User: The target is the OCT domain of the GTPase Obg from Renibacterium salmoninarum: PRAVNRKEFTIRPEERNLEPLFRVLGAKPVRWVKQTDFTNEEAIGYLAERLNKLGVEDGLFKKGAKPGDTVVIGEDGENAVVFDWEP

The starting binder is a nanobody: EVQLVESGGGLVKPGGSLRLSCAASGFTGRGYLMFWFRQAPGKEREFVSAIIGFDKTTYADSVKGRFTISRDNAKNSLYLQMNSLRAEDTAVYYCVTARFRSGDFYSYWGQGTLVTVSS

Modelled complex:
């Protein structure tokens, strides 16, 4: 039996160099960014669509994120992706 | 209004160096997810280099080892150091940023700066 609900991702508010950021963690979003060819515009658009359908933007709103806030997908390291959010 | 302004292009001999700059303004946030693209006359635009994490960089095979992308967060500026330039590097170079919005990544492009590599 499983405990309480399992989330497909979590959003952790953080601070980096005295600046706020929102870190998205979860097997799916992390795998998707690792698989994305950022030299390919179609692939980037597909990543955005998948993140939206998973509910990442709704999660950002619920955590109090504002336009222009920094979003990080994954833990710091070689494959983390960082972008600006502009809902 | 988002603005990206490239500078530093010019005429240089093969084997020479140039440093391109991109000044970013008019948006909230830091302008993460930054790219350099280029377009030679009569050719399609092609990827040159990107910063896709806080420190993760990537490069097209044709420029690896010769070009270095960097960012200065204090100045909201993106740079491309181009060394060992070749005639085939001749192109208009564009600074690009992509921002996440409503289930898409929306791209903002600068006007470009011309680099000519010629004897």
């Amino acid at each position: 039996p499983r405990a309480v609900n399992r989330k497909e991702f979590t959003i952790r508010p953080e601070e980096r160099n005295l600046e706020p950021l929102f870190r998205v963690l979860g097997a799916k979003p992390v795998r998707w960014v690792k698989q994305t060819d950022f030299t390919n515009e179609e692939a980037i658009g597909y990543l955005a669509e998948r993140l939206n359908k998973l509910g990442v933007e709704d999660g950002l709103f619920k955590k109090g994120a504002k336009p222009g806030d920094t979003v990080v997908i994954g833990e710091d390291g070689e494959n983390a992706v960082v972008f600006d959010w502009e809902p | 209004e988002v603005q990206l302004v490239e500078s530093g292009g010019g005429l240089v001999k093969p084997g020479g160096s140039l440093r391109l700059s991109c000044a970013a303004s008019g948006f909230t946030g830091r302008g993460y997810l930054m790219f350099w693209f280029r377009q030679a006359p009569g050719k399609e635009r092609e990827f040159v280099s990107a910063i896709i994490g806080f420190d993760k960089t990537t490069y097209a095979d044709s420029v690896k080892g010769r070009f270095t992308i960097s960012r200065d967060n204090a100045k909201n500026s993106l740079y491309l150091q181009m060394n060992s330039l070749r005639a085939e590097d001749t192109a208009v170079y564009y600074c690009v940023t992509a921002r996440f919005r409503s289930g898409d990544f929306y791209s903002y492009w600068g006007q470009g700066t011309l680099v000519t590599v010629s004897s």

Where do they meet?

Model: Every structure and effect described here is a computed prediction, not a measurement. Numbering is sequential along each chain, with no antibody scheme.

The binder's three CDR loops gather on the target strand from Val82 to Glu86, making backbone hydrogen bonds and covering Val82 and Phe83. CDR3 also reaches a target helix at Ile44 and Ala48, while binder Phe35 and Phe47 meet the target loop at Phe38 and Thr39.

User: In CDR1, Leu33 rests against target Phe83. Is the Leu33Ile variant a better binder than the starting design?

Model: No, it is predicted to be poorer. Ile33 only grazes target Val82 and Phe83, and binder Tyr32 and Ile52 lose hydrogen bonds to the strand. Branching closer to the backbone probably spoils the fit.

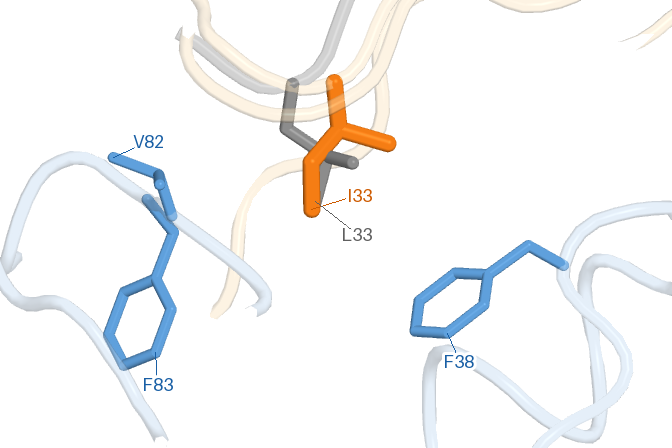
Leu33Ile, with the old side chain in gray, the new one in orange, and target Phe38, Val82 and Phe83 in blue. Dashes in these pictures mark polar contacts in a single prediction; the text counts only contacts that most of the models share.

User: Binder Arg30 forms a salt bridge with target Glu19, and Gly53 in CDR2 brushes target Ala80 and Val82. Does Arg30Lys with Gly53Trp reduce binding?

Model: Yes, predicted binding falls sharply. No reliable pose emerges, so the new contacts are unknown. Tryptophan may not fit so near the strand, but neither edit is isolated.

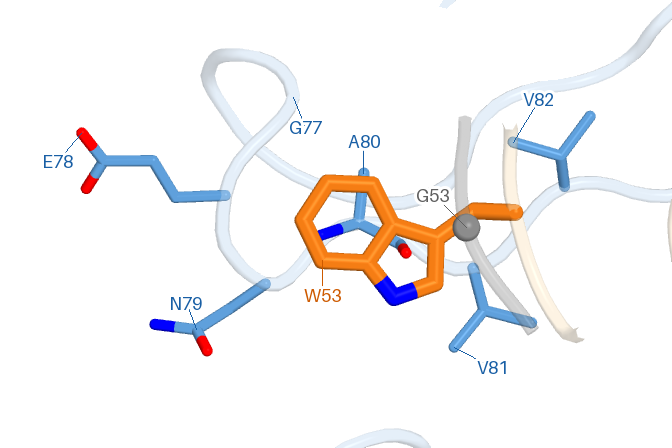
Gly53Trp beside target residues Gly77 through Val82.

User: In CDR3, Ser102 hydrogen-bonds through its backbone to target Glu57. With Ser102Gly, is binding tightened or loosened?

Model: Seemingly neither, in the prediction. Glycine keeps that bond, which suggests the serine side chain contributes little.

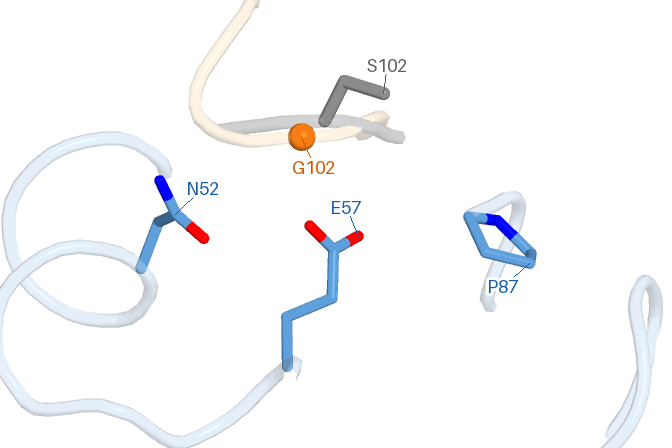
Ser102Gly with target Asn52, Glu57 and Pro87.

User: Binder Gly53 lies beside the strand, and Lys56 hydrogen-bonds to target Asn79. What does Gly53Ile with Lys56Tyr do to binding?

Model: It greatly weakens predicted binding, and the binder cannot be placed with confidence. Both variants that enlarge Gly53 fare this way, hinting at crowding, though each carries a second edit.

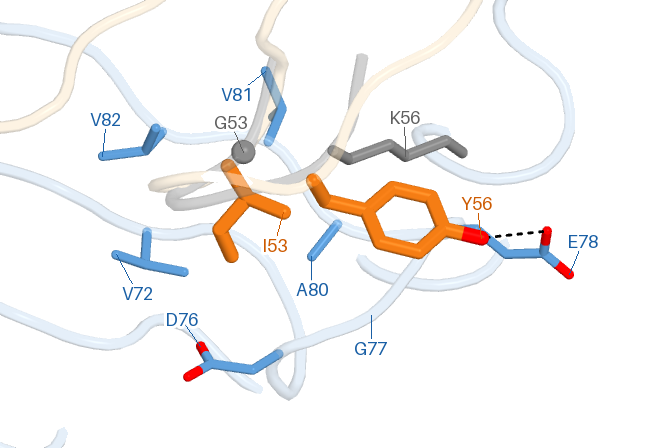
Gly53Ile and Lys56Tyr near target Val72, Glu78, Ala80 and Val82.

User: Binder Arg30 pairs with target Glu19, while Ile52 in CDR2 touches target Phe38 and bonds to the backbone of Val82. Does Arg30Ala with Ile52Leu beat the best design so far?

Model: No, they are predicted to be on par. Leu52 keeps both contacts. Ala30 loses the salt bridge but retains a backbone bond to target Asp84, so the charge pair may be dispensable, unless the leucine or a new salt bridge from binder Arg101 to target Glu86 compensates.

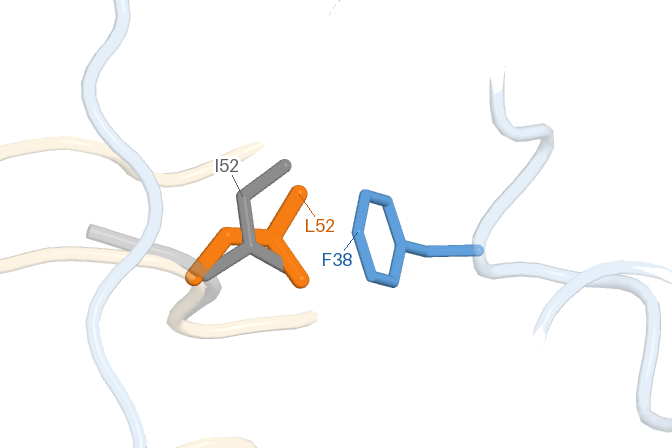
Ile52Leu beside target Phe38.

User: Phe54 in CDR2 lies against target Arg16, Val72 and Val82. Does Phe54Met reduce binding?

Model: Yes, the predicted loss is large. Methionine still reaches target Arg16 and Val82 but misses Val72. A flat ring probably covers this patch of sheet better than a flexible chain.

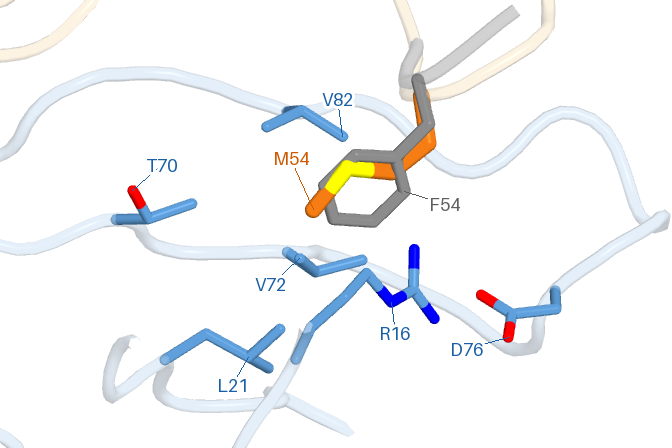
Phe54Met among target Arg16, Leu21, Val72 and Val82.

User: Back at binder Ile52, next to target Phe38, does Ile52Met tighten or loosen binding?

Model: It loosens it greatly, by the look of the prediction, with no trustworthy pose to explain why. Since leucine appears tolerated, the position may need a compact, branched side chain.

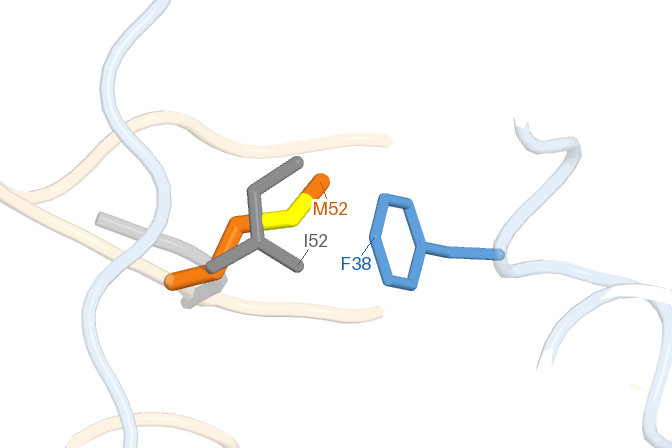
Ile52Met beside target Phe38.

User: The backbone of binder Gly31 bonds to target Asp84, and binder Phe54 covers the patch around target Val72. What does Gly31Asn with Phe54Tyr do?

Model: Nothing notable; predicted binding holds steady. Asn31 only skims target Asp84, while Tyr54 keeps the contacts with target Arg16, Val72 and Val82, consistent with a preference for an aromatic ring.

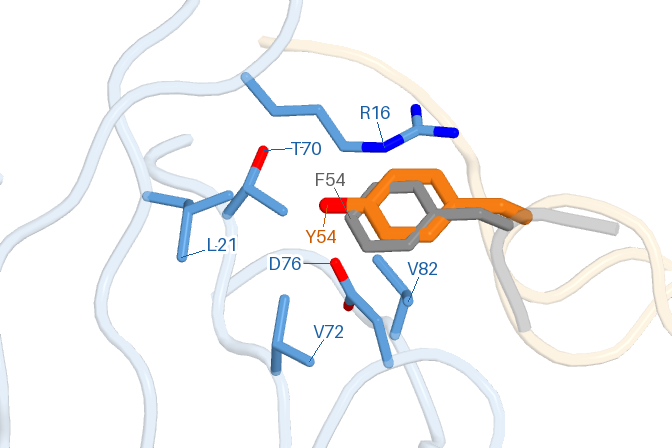
Phe54Tyr among target Arg16, Leu21, Val72 and Val82.

User: Binder Lys56 bonds to target Asn79, and Phe100 in CDR3 sits between helix and strand, against target Ala48, Glu57, Phe83 and Trp85. Is the variant with Lys56Asn and Phe100Tyr a better binder?

Model: Yes, it is predicted to be slightly better, and it becomes the best design so far. Asn56 hydrogen-bonds to the target backbone at Asn79 and Ala80. Tyr100 stays against target Phe83 and Trp85 and adds a hydrogen bond to target Asn52. A short amide may suit the loop, and a hydroxyl the polar side of the helix, but their contributions cannot be separated.

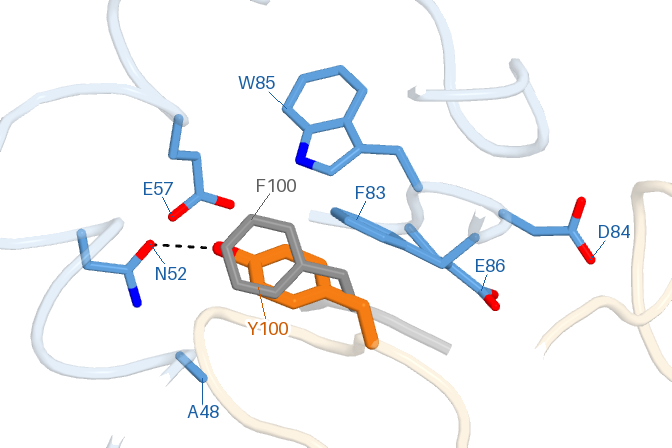
Phe100Tyr with target Asn52, Glu57, Phe83 and Trp85.

User: In that design, binder Ser102 shares a backbone hydrogen bond with target Glu86. Does Ser102Trp reduce binding?

Model: Yes, slightly, according to the prediction. The bond survives, but the large ring finds no contact of its own, and binder Asn56 loses its bonds to the target loop. The bulk may shift the binder a little.

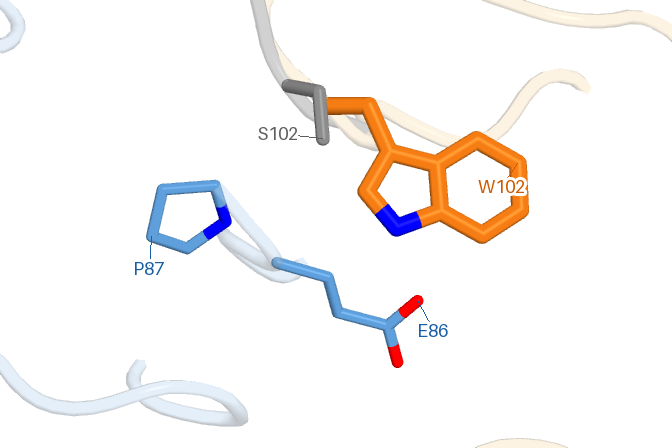
Ser102Trp near target Glu86 and Pro87.

User: Gly31 in CDR1 still bonds to target Asp84. With Gly31Ile, is binding tightened or loosened?

Model: Loosened, as modelled. Ile31 makes no lasting contact with the target. Asparagine appears tolerated here, so the trouble may be isoleucine's branched, nonpolar bulk beside an acidic residue.

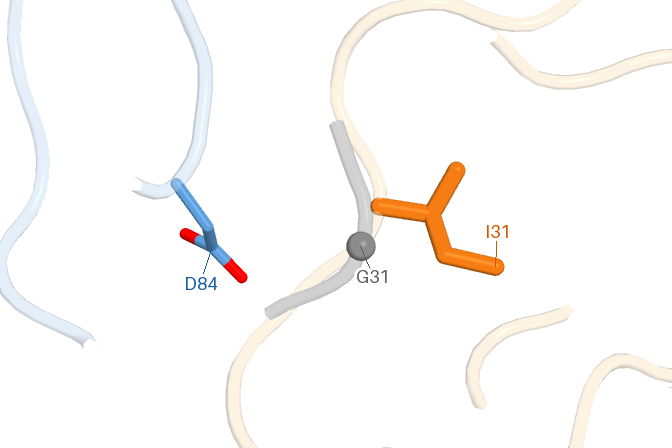
Gly31Ile beside target Asp84.

User: Binder Phe54 now touches target Arg16, Leu21, Val72 and Val82, and Asp104 in CDR3 grazes target Gly45 and Ala48. What does Phe54Gln with Asp104Met do?

Model: It weakens predicted binding. Gln54 trades the ring's packing for a hydrogen bond to target Arg16, and Met104 hardly reaches target Ala48. Losing the ring is the likelier cause, given Phe54Met, though this pair cannot prove it.

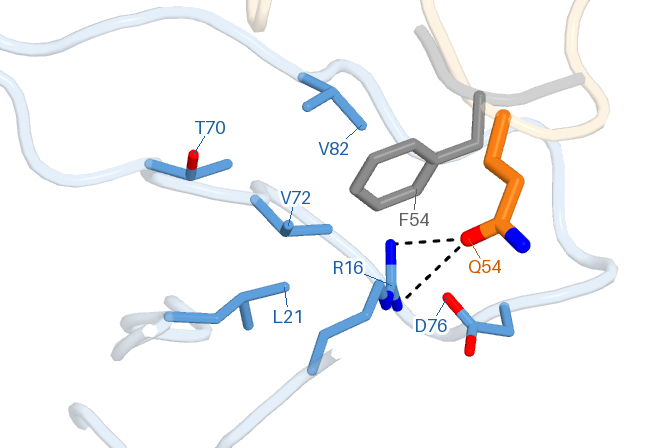
Phe54Gln among target Arg16, Leu21, Val72 and Val82.

User: Ser107 in CDR3 makes only glancing contact with target Glu41 and Ile44. Is the Ser107Thr variant better than the best design so far?

Model: Yes, it is predicted to bind slightly better, and the edit is kept. Thr107 rests against target Glu41 and hydrogen-bonds to it, with no contacts changing elsewhere. The extra methyl group probably adds packing and helps orient the hydroxyl.

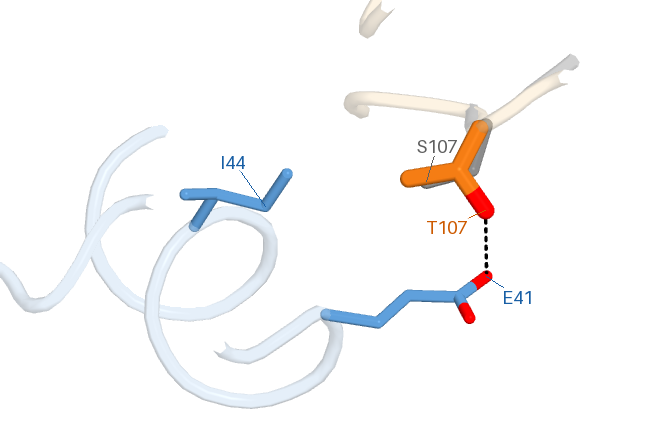
Ser107Thr with target Glu41 and Ile44.

User: Binder Arg30 still pairs with target Glu19, and binder Ile52 still meets target Phe38. Does Arg30His with Ile52Leu reduce binding?

Model: No, it increases predicted binding, and both edits carry forward. His30 replaces the salt bridge with a hydrogen bond to target Glu19, while Leu52 keeps isoleucine's contacts. Ile52Leu brings no gain alongside Arg30Ala, which hints that the shorter polar histidine matters, but the backgrounds differ and neither edit appears alone.

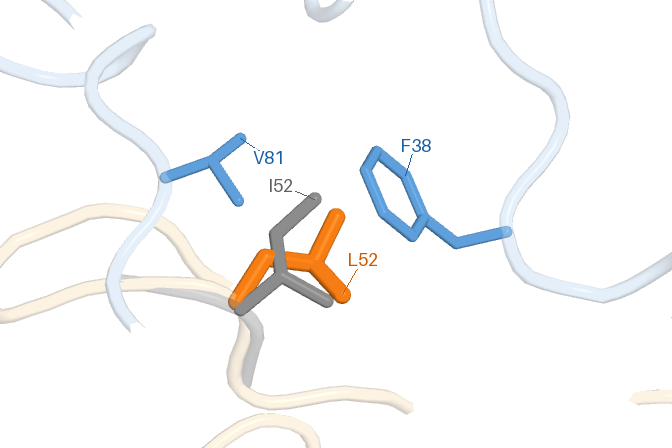
Ile52Leu with target Phe38 and Val81.

User: Ala98 in CDR3 just reaches target Ile44. With Ala98Phe, is binding tightened or loosened?

Model: Loosened, going by the prediction. Phe98 gains packing against target Glu41 and Ile44, but binder Leu33 loses touch with target Phe38. The ring may displace neighbors that already fit well.

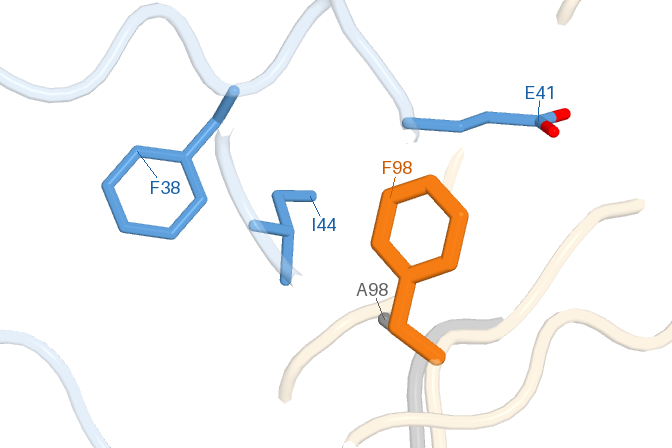
Ala98Phe with target Phe38, Glu41 and Ile44.

User: Which design is best overall?

Model: The one carrying Arg30His, Ile52Leu, Lys56Asn, Phe100Tyr and Ser107Thr. It is predicted to bind far better than the start, with a confidently modelled interface.

Its sequence is: EVQLVESGGGLVKPGGSLRLSCAASGFTGHGYLMFWFRQAPGKEREFVSAILGFDNTTYADSVKGRFTISRDNAKNSLYLQMNSLRAEDTAVYYCVTARYRSGDFYTYWGQGTLVTVSS

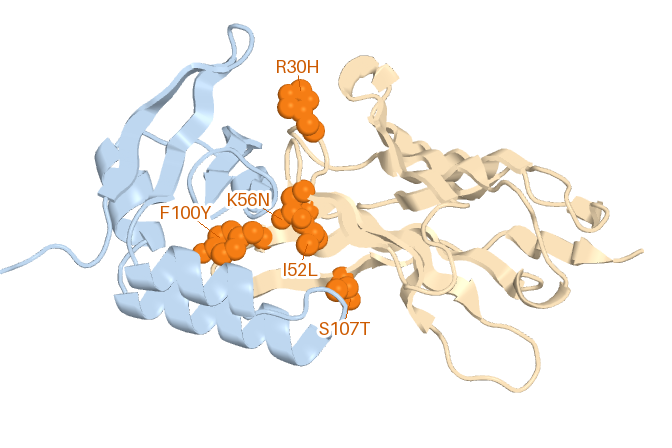
The final complex, with the target in pale blue, the binder in pale orange, and side chains that differ from the start as orange spheres.

User: What does this target want from a binder?

Model: The predictions favor backbone hydrogen bonds along the target strand from Val82 to Glu86, flanked by close hydrophobic packing. On the binder, that means leucine at 33, leucine or isoleucine at 52, and aromatic rings at 54 and 100. Binder Phe105 against the helix, and Arg99 paired with target Asp84 and Glu86, also belong to this interface, though no edit tests them.

Around that core, they favor modest polar side chains: His30 toward target Glu19, Asn56 toward the target loop at Glu78 to Ala80, and Thr107 toward target Glu41. Of these, only the threonine's benefit is isolated.

They disfavor losing the ring at binder position 54, methionine at 52, isoleucine at 31 or 33, and large side chains at 98, 102 and probably 53.